Predicted Recognition of the Cell Division Protein BolA by an Antibody Fv

The target is the cell division protein BolA from Gammaproteobacteria, a small protein whose overproduction is known to make *Escherichia coli* cells round. The sequence used here may be one domain of it.

Target sequence: MNAAEIQNLLSSAIADAAHIAVEGDGGKFNVTIVHPAFETLRPVAKQQMVYGPLQPHIASGAIHAVSMRTLTPEEWRKMKLFG

The binder is an antibody Fv, a heavy-chain variable domain (VH) paired with a light-chain variable domain (VL). Residues are numbered sequentially along each chain as shown, not by an antibody numbering scheme.

Starting binder: VH: QVQLVQSGAEVKKPGSSVKVSCKASGGSISWDATSWVRQAPGQGLEWMGWINLLLDTINYAQKFQGRVIITADESSNTAYMELNSLKSEDTAVYYCAKQGQSDYGSGSYDFPFGLNIWGQGTMVTVSS VL: DIVLTQTPLSLPVSLGDQASISCRSSQSLLHSDGLTLLHWYLQKPGQSPKLLIYKVSNRFSGVPDRFSGSGSGTDFTLKISRVEAEDLGVYFCSQLSLPRRITFGAGTKLELK

A model of the two together, with the target as the first chain:
């Protein structure tokens, strides 16, 4: 799979994300997700929101590794100003 | 961990240009801003500008506006700084630097907004 | 641009001394969010700078607890409780302000008497 396919998959599966960006190739990908729910979700729940849609492709070997950055809209705003 | 490796030292004549490269490994050049900072011999640090491909933004320090061009290429994972119309006072070590993160897998991100990843520096000598 | 004034420019010490370095800004570094993006770097001879303290008082990973940062508004201080040989070098304060601008102090050379 490529980054664009993963971005489409996540965008389709995760409602109400403020932003989704995917980079990478060769089965190794970096995911940035901005979501208001991350303000209250525990770390495991944040990871599951991202890994859940990707699990069949991880199991098949189309995705070898996923690194993720899970941001609230406020964290994203600060990143846009100072990052 | 993210690492930045810069191109080799250069000797230039006044009036020419230099383009220094900064290749990232262990992370994407796109995830955080990449700054360029220079240091003339025996002098302090001087910020030249930065690029953030994720935010599609470029900012230059006023002193370098019009002479510096900062770019990046996602496919080669490399940032570039080009300085035009070189003068002897442009003799310096040029660094790329960025805010990096050592762990993307946990879903947590600490935003220091400081420059914690530095290239090794590139000496540019402008001889008249 | 925001000017950062460091004092002293040279700080001779003996090993084991306490050291204190001041950084004063030409205007308040307090952002409306409550953030103050004042950082401290150490540059050893022949090396790239290394981040020590970020956001006034936070030690970066691997930085010994003998380093501490404090201050607010326009006045900031880096302290070293007991100077060790590996602490020698040039210390820079820096700030990140809006619009996106980074400036550095002139540096403070920590050196043996």
């Amino acid at each position: 799979m490529n980054a664009a396919e993963i971005q489409n998959l996540l965008s389709s599966a995760i409602a109400d994300a403020a932003h989704i960006a995917v980079e990478g190739d060769g089965g190794k990908f970096n995911v940035t997700i901005v979501h208001p729910a991350f303000e209250t979700l525990r770390p495991v729940a944040k990871q599951q929101m991202v890994y859940g849609p990707l699990q069949p492709h991880i199991a098949s070997g189309a995705i070898h590794a996923v690194s993720m950055r899970t941001l609230t809209p406020e964290e994203w705003r600060k990143m846009k100003l100072f990052g | 961990q993210v690492q930045l490796v810069q191109s080799g030292a250069e000797v230039k004549k006044p009036g020419s240009s230099v383009k220094v490269s900064c290749k990232a490994s262990g992370g994407s050049i796109s995830w955080d801003a990449t700054s360029w900072v220079r240091q003339a011999p025996g002098q302090g640090l001087e910020w030249m500008g930065w690029i953030n491909l994720l935010l599609d933004t470029i900012n230059y320090a006023q002193k370098f506006q019009g002479r510096v061009i900062i770019t990046a290429d996602e496919s080669s994972n490399t940032a570039y700084m080009e300085l035009n119309s070189l003068k002897s006072e442009d003799t310096a070590v040029y660094y790329c630097a960025k805010q990096g993160q050592s762990d993307y897998g946990s879903g947590s991100y600490d935003f220091p907004f400081g420059l914690n990843i530095w290239g090794q520096g590139t000496m540019v000598t402008v001889s008249s | 641009d925001i000017v950062l004034t460091q004092t002293p420019l040279s700080l001779p010490v003996s090993l084991g001394d306490q050291a204190s370095i001041s950084c004063r800004s030409s205007q308040s570094l307090l952002h409306s969010d409550g953030l103050t993006l004042l950082h401290w770097y150490l540059q050893k001879p022949g090396q790239s700078p290394k981040l020590l303290i970020y956001k006034v008082s936070n030690r970066f990973s691997g930085v010994p607890d003998r380093f501490s940062g404090s201050g607010s508004g326009t006045d900031f201080t880096l302290k070293i409780s007991r100077v060790e040989a590996e602490d020698l070098g040039v210390y820079f304060c820096s700030q990140l302000s809006l619009p996106r601008r980074i400036t550095f102090g002139a540096g403070t050379k920590l050196e043996l008497k």

The structures and effects described here are all computed, not measured: they are likely but unverified predictions from a structural model.

The site combines a strand region, including Glu23, Asn30, Thr32 and Ser67 to Leu71, with a helix running from Glu75 towards the end of the chain at Phe82 and Gly83. It is chemically mixed. Phe82, Leu81, Met79 and Trp76 offer nonpolar surface, Arg69, Lys78 and Lys80 are positively charged, and Glu23 and Glu75 are negatively charged. In the starting model, VH covered the strands and part of the helix, while VL gathered around Phe82. Each mutation below was judged against the best design so far, called the baseline.

The first candidate carried W31Y in VH. Trp31, in CDR-H1, packed on target Asn30 and Arg69, and its backbone hydrogen-bonded to Arg69. The change brought a predicted loss, and the baseline stayed as it was. The model did not settle on a trustworthy placement for the complex, so no contacts can be offered as the reason.

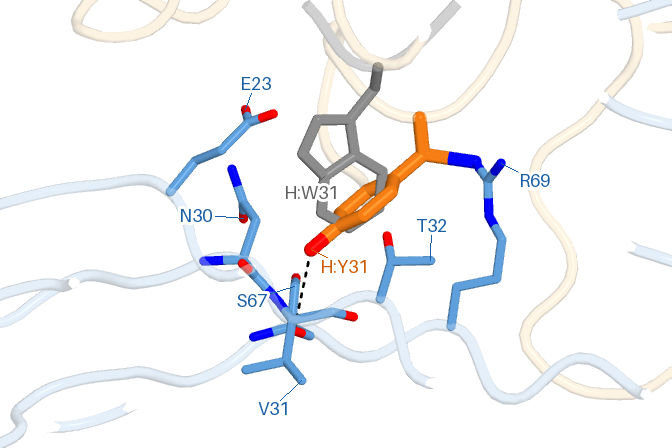
VH W31Y near target Asn30 and Arg69, with the old side chain in gray, the new one in orange and the target's residues in blue. Dashes in these pictures mark polar contacts in a single prediction; a bond that most other predictions lack is treated as absent in the text.

The next candidate carried W50R in VH. Trp50, in CDR-H2, packed on target Phe82. The result was a predicted gain, and Arg50 entered the baseline. Its side chain hydrogen-bonded to the backbone of Gly83, as did that of VL Arg100, and VH Leu55 now packed on Gly83. A likely reason is that arginine, unlike tryptophan, is charged and rich in hydrogen-bonding groups, which suits exposed backbone.

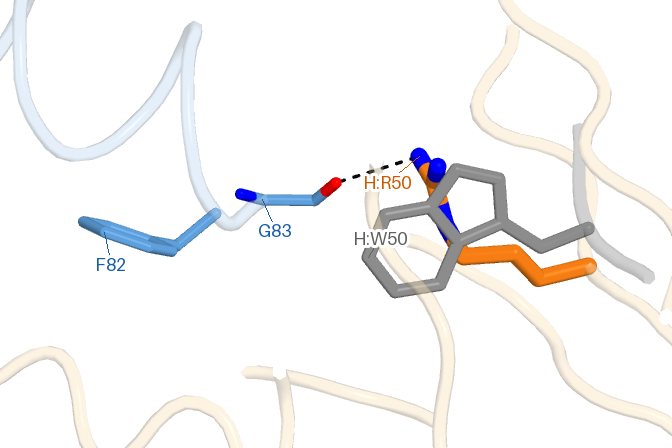
VH W50R beside target Phe82 and Gly83.

Three VH mutations then came together: W31F, S106D and F113Y. Trp31 had the contacts already described, Ser106 in CDR-H3 made a backbone hydrogen bond to target Gln47 in the starting model, and Phe113 packed on Lys78, Met79, Phe82 and Gly83. The predicted effect was neutral, and the baseline was kept. Phe31 preserved the packing and the backbone bond to Arg69, Asp106 only grazed Pro43, and Tyr113 added a hydrogen bond to the backbone of Met79. Individual effects could have cancelled, so none can be assigned.

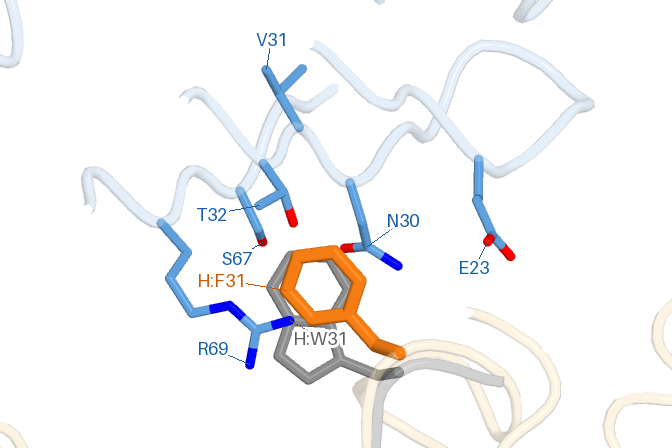
VH W31F, one of three mutations in this candidate, near target Asn30, Val31 and Arg69.

S108N in VH followed. Ser108, in CDR-H3, came only marginally close to target Thr70. No clear change was predicted, and the baseline stood. Asn108 had no steady contact with the target, although VH Phe111 now packed on Leu71. A residue at the margin of the interface probably has little to lose.

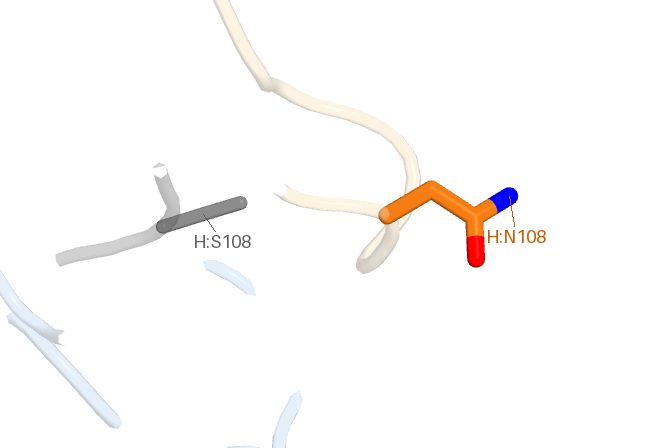
VH S108N, with the old binder laid onto the new pose and no target residue close enough to be drawn.

In F111S, the VH residue replaced was Phe111 of CDR-H3, which packed on target Met79 and Gly83. The candidate was predicted to do about as well as the baseline, which was retained. Ser111 made no steady contact. The lost aromatic packing would suggest a penalty, so the contacts do not explain this even result.

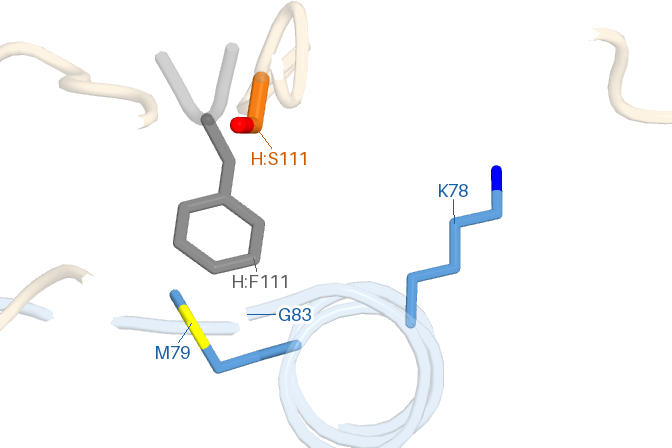
VH F111S near target Lys78, Met79 and Gly83.

Y109S changed another CDR-H3 residue in VH. Tyr109 packed on target Arg69 and Leu71. Again the predicted effect was neutral, and the baseline did not change. Ser109 hydrogen-bonded to Glu75, a polar contact that may have offset the lost packing.

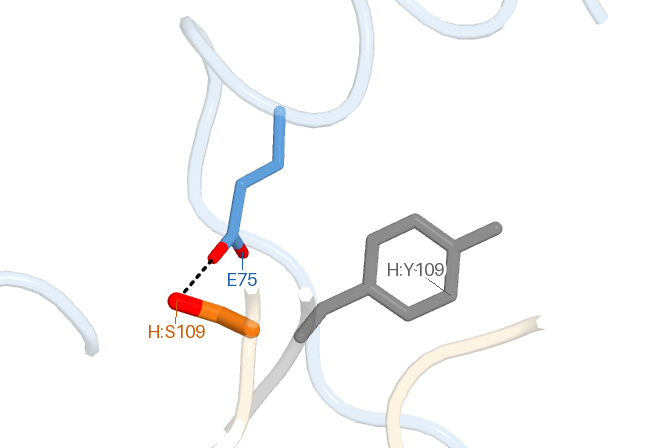
VH Y109S beside target Glu75, with the old binder laid onto the new pose.

The next candidate combined G100E and Q101L in VH with L35E in VL. Neither VH residue, both in CDR-H3, had a steady target contact, while VL Leu35, in CDR-L1, packed on target Lys78 and Phe82. The predicted effect was positive, and all three mutations were carried forward. VH Glu100 still touched nothing steadily, VH Leu101 packed on Arg69, and VL Glu35 formed a salt bridge with Lys78 while still packing on Phe82. Elsewhere in VH, the Gly107 backbone bonded to Lys46, Tyr109 hydrogen-bonded to the backbone of Thr70, and Phe111 packed on Glu75. The opposite charges of VL Glu35 and Lys78 offer a plausible reason, but the gain belongs to the set.

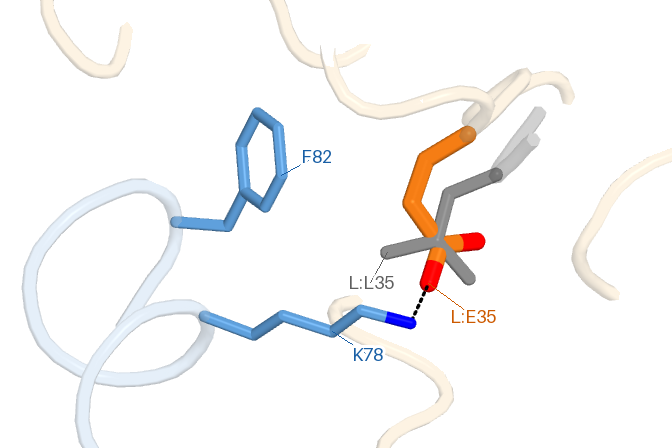
VL L35E, one of three mutations in this candidate, beside target Lys78 and Phe82.

S106F in VH returned to Ser106, which by now made only marginal contact with target Pro43. No clear change was predicted, so the baseline held. Phe106 packed on Pro43, Lys46, Gln47, Tyr51, Met68 and Thr70, and its backbone hydrogen-bonded to Lys46. Why so many new contacts brought no predicted benefit is not evident from the model.

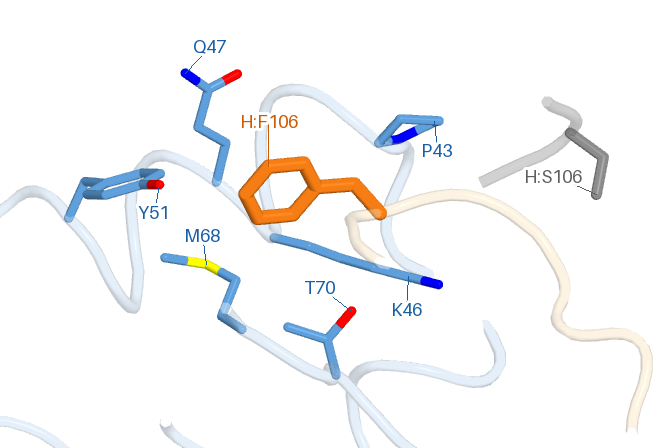
VH S106F among target Pro43, Lys46, Gln47, Tyr51, Met68 and Thr70, with the old binder laid onto the new pose.

The same VH serine, with its slight contact to target Pro43, was then replaced in S106G. This gave a predicted gain, and Gly106 joined the baseline. The glycine lay loosely near Pro43, Lys46 and Gln47. Elsewhere VH Trp31 gained a hydrogen bond to Thr32, while VH Tyr109 lost its packing on Glu75. These mixed changes do not clearly account for the gain.

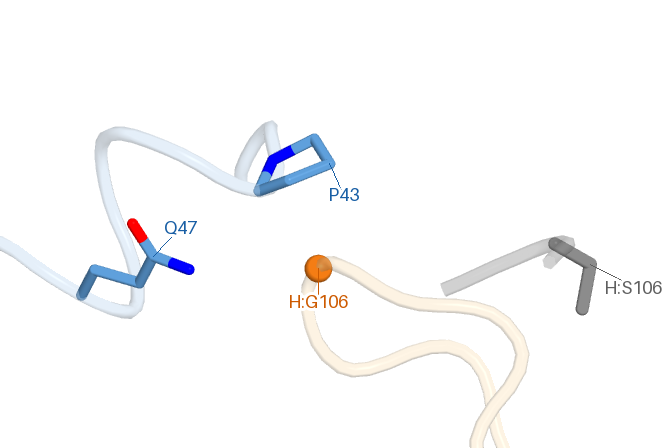
VH S106G near target Pro43 and Gln47, with the old binder laid onto the new pose.

S28P in VH altered CDR-H1. Ser28 hydrogen-bonded to target Glu23 in the starting model, but in the current baseline it only skirted Glu23 and Asn30. The predicted effect was positive, and Pro28 was carried forward. It packed on Asn30, perhaps because its ring offers more surface than the small serine side chain.

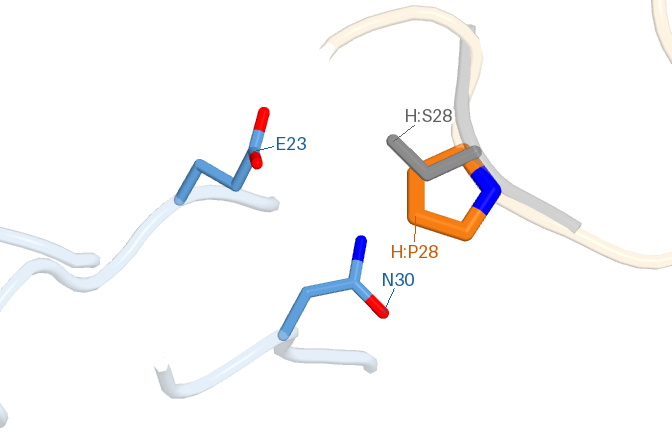
VH S28P near target Glu23 and Asn30.

S30L in VH came next. Ser30, also in CDR-H1, hydrogen-bonded to target Glu23. The predicted loss was large, and the baseline remained in place. Leu30 packed on Glu23, and VH Leu54 lost its packing on Thr32. Leucine cannot replace the side-chain hydrogen bond, and a nonpolar group is probably a poor partner for a charged one.

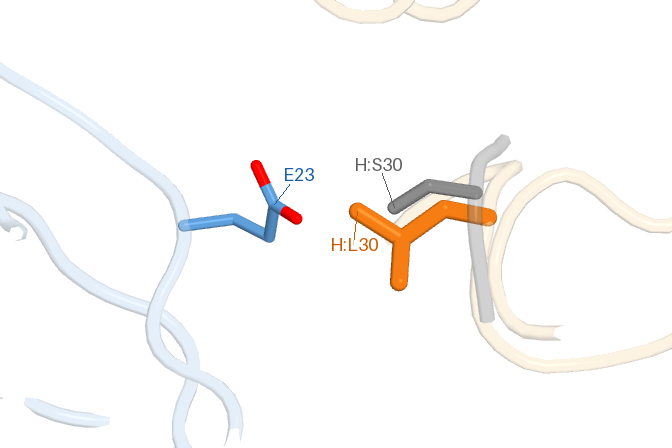
VH S30L against target Glu23.

Y109K in VH revisited Tyr109, which now packed on target Arg69 and Leu71 and hydrogen-bonded to the backbone of Thr70. A large predicted loss followed, and Tyr109 was kept. Lys109 retained the bond to Thr70 and the packing on Leu71, but not the packing on Arg69. The VH Gly107 backbone bond to Lys46 disappeared, while the Gly105 backbone gained one to Gln47 and Phe111 packed on Leu71. Placing a positive lysine near positive Arg69 is the likeliest problem, one that the uncharged serine tried earlier would not have posed.

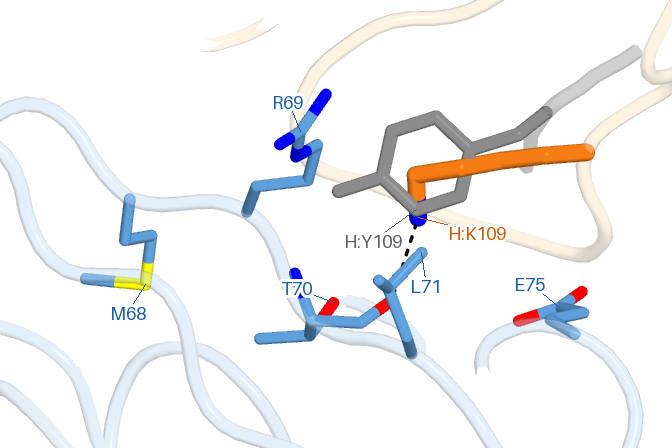
VH Y109K near target Met68, Arg69, Thr70, Leu71 and Glu75.

R50S in VH tested the arginine whose side chain hydrogen-bonded to the backbone of target Gly83. The predicted effect was strongly negative, and Arg50 stayed. Ser50 had no steady contact. Also gone were the VH Asp32 salt bridge with Arg69 and the packing of VH Leu54 on Thr32 and VH Leu55 on Trp76. New contacts from VH Tyr109 to Glu75 and from VL Arg100 to the backbone of Phe82 did not compensate. Serine is probably too short to replace arginine's reach.

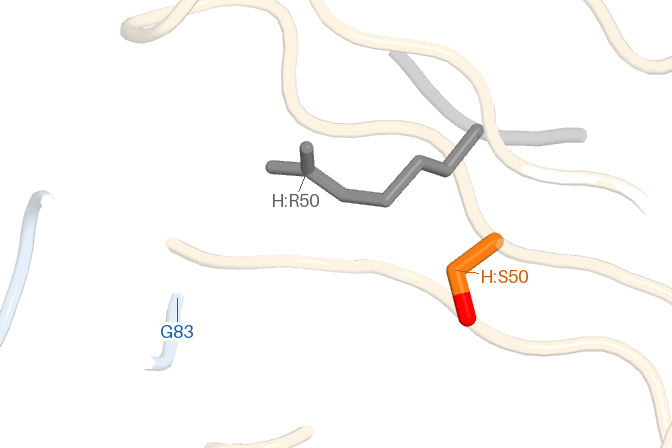
VH R50S near target Gly83.

L55M in VH exchanged one nonpolar CDR-H2 residue for another. Leu55 packed on target Trp76, Lys80 and Gly83. The predicted outcome was level with the baseline, which was left unaltered. Met55 packed on Trp76, Met79 and Lys80, while VL Arg100 lost its hydrogen bond to the backbone of Leu81. The similar size and polarity of the two side chains probably explain the small effect.

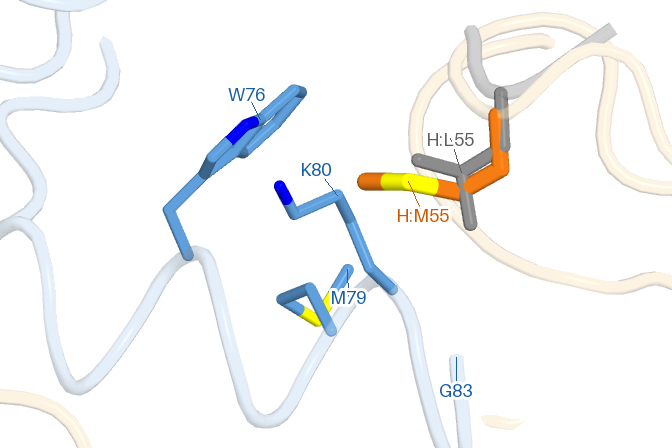
VH L55M beside target Trp76, Met79, Lys80 and Gly83.

L96F in VL concerned a CDR-L3 leucine that packed on target Phe82. It produced a predicted loss, and Leu96 was retained. Phe96 still packed on Phe82, but VL Arg100 again lost its bond to the backbone of Leu81. Since L55M showed that same loss without a clear penalty, the larger ring may itself be a poor fit.

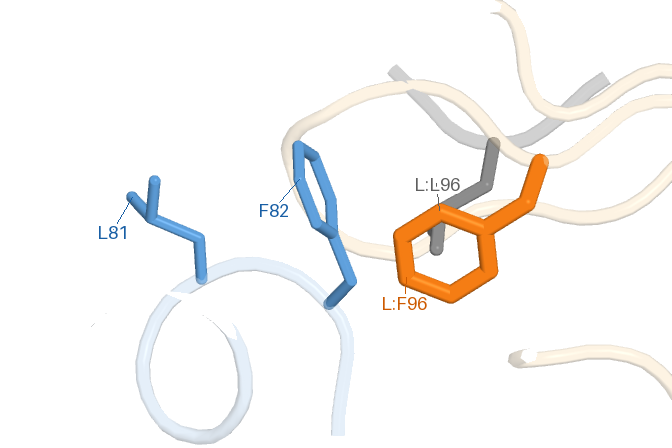
VL L96F near target Leu81 and Phe82.

L101W in VH enlarged the CDR-H3 leucine that packed on target Arg69. The predicted effect was negative, and Leu101 stayed. Trp101 packed on the same arginine, so the listed contacts do not separate the two; the greater bulk of tryptophan may be the drawback.

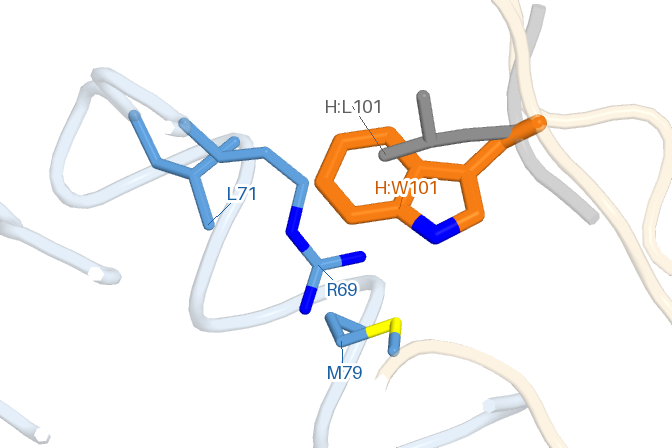
VH L101W near target Arg69, Leu71 and Met79.

D32G in VH removed the side chain of Asp32, which formed a salt bridge with target Arg69 from CDR-H1. There was a predicted loss, and the baseline kept its aspartate. Gly32 scarcely met Arg69. VH Trp31 lost its hydrogen bonds to Thr32 and Arg69, and VH Leu54 its packing on Thr32. The missing negative charge opposite Arg69 is the likely cause.

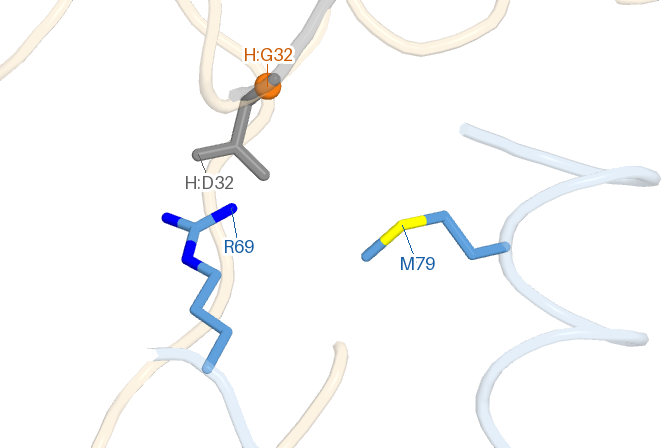
VH D32G near target Arg69 and Met79.

D33S in VL replaced a CDR-L1 aspartate that, in the current baseline, packed on target Phe82. This too was a predicted loss, and Asp33 was kept. Ser33 made only fleeting contact with Leu81 and Phe82, perhaps because its side chain is smaller.

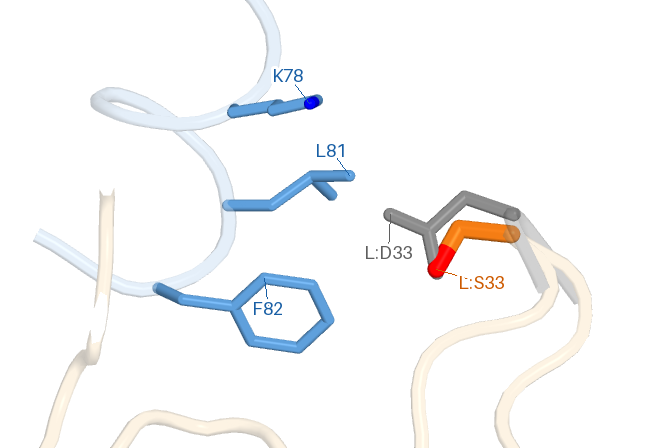
VL D33S near target Lys78, Leu81 and Phe82.

The best design was therefore the baseline reached with S28P. It carries S28P, W50R, G100E, Q101L and S106G in VH and L35E in VL, and its predicted gain over the starting binder is large.

Best design: VH: QVQLVQSGAEVKKPGSSVKVSCKASGGPISWDATSWVRQAPGQGLEWMGRINLLLDTINYAQKFQGRVIITADESSNTAYMELNSLKSEDTAVYYCAKQELSDYGGGSYDFPFGLNIWGQGTMVTVSS VL: DIVLTQTPLSLPVSLGDQASISCRSSQSLLHSDGETLLHWYLQKPGQSPKLLIYKVSNRFSGVPDRFSGSGSGTDFTLKISRVEAEDLGVYFCSQLSLPRRITFGAGTKLELK

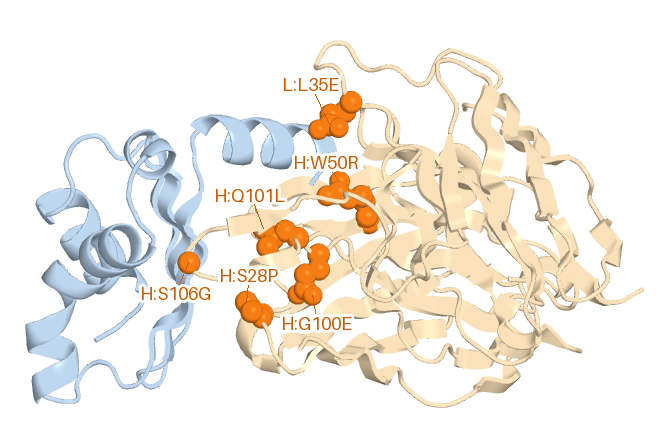
The whole final complex, with the target in pale blue, the binder in pale orange and the side chains that differ from the start as orange spheres.

Taken together, the predictions favor a binder that matches each part of this mixed surface in kind. Near target Glu23 and Asn30, they favor a small polar residue at VH 30, not a greasy one, and proline at VH 28. Arg69 calls for a negative charge at VH 32 and no added positive charge at VH 109, where tyrosine serves well and serine was tolerated in an earlier baseline. Tryptophan at VH 31 was better than tyrosine, while phenylalanine was tested only in company.

At the end of the target chain, arginine at VH 50 was favored over both tryptophan and serine, and its hydrogen bond to the Gly83 backbone is the probable reason. Around Phe82, the predictions favor leucine over phenylalanine at VL 96 and aspartate over serine at VL 33. Glutamate at VL 35 suits Lys78 on charge grounds, though its benefit was never isolated from G100E and Q101L. VH 55 accepts either leucine or methionine against Trp76 and Lys80.

In CDR-H3, glycine was favored at VH 106 and leucine over tryptophan at VH 101, whereas VH 108 and 111 tolerated the changes tried. The things to avoid are nonpolar side chains in place of hydrogen bonds to Glu23, positive charge added beside Arg69, and bulk added on the assumption that more contact means stronger predicted binding.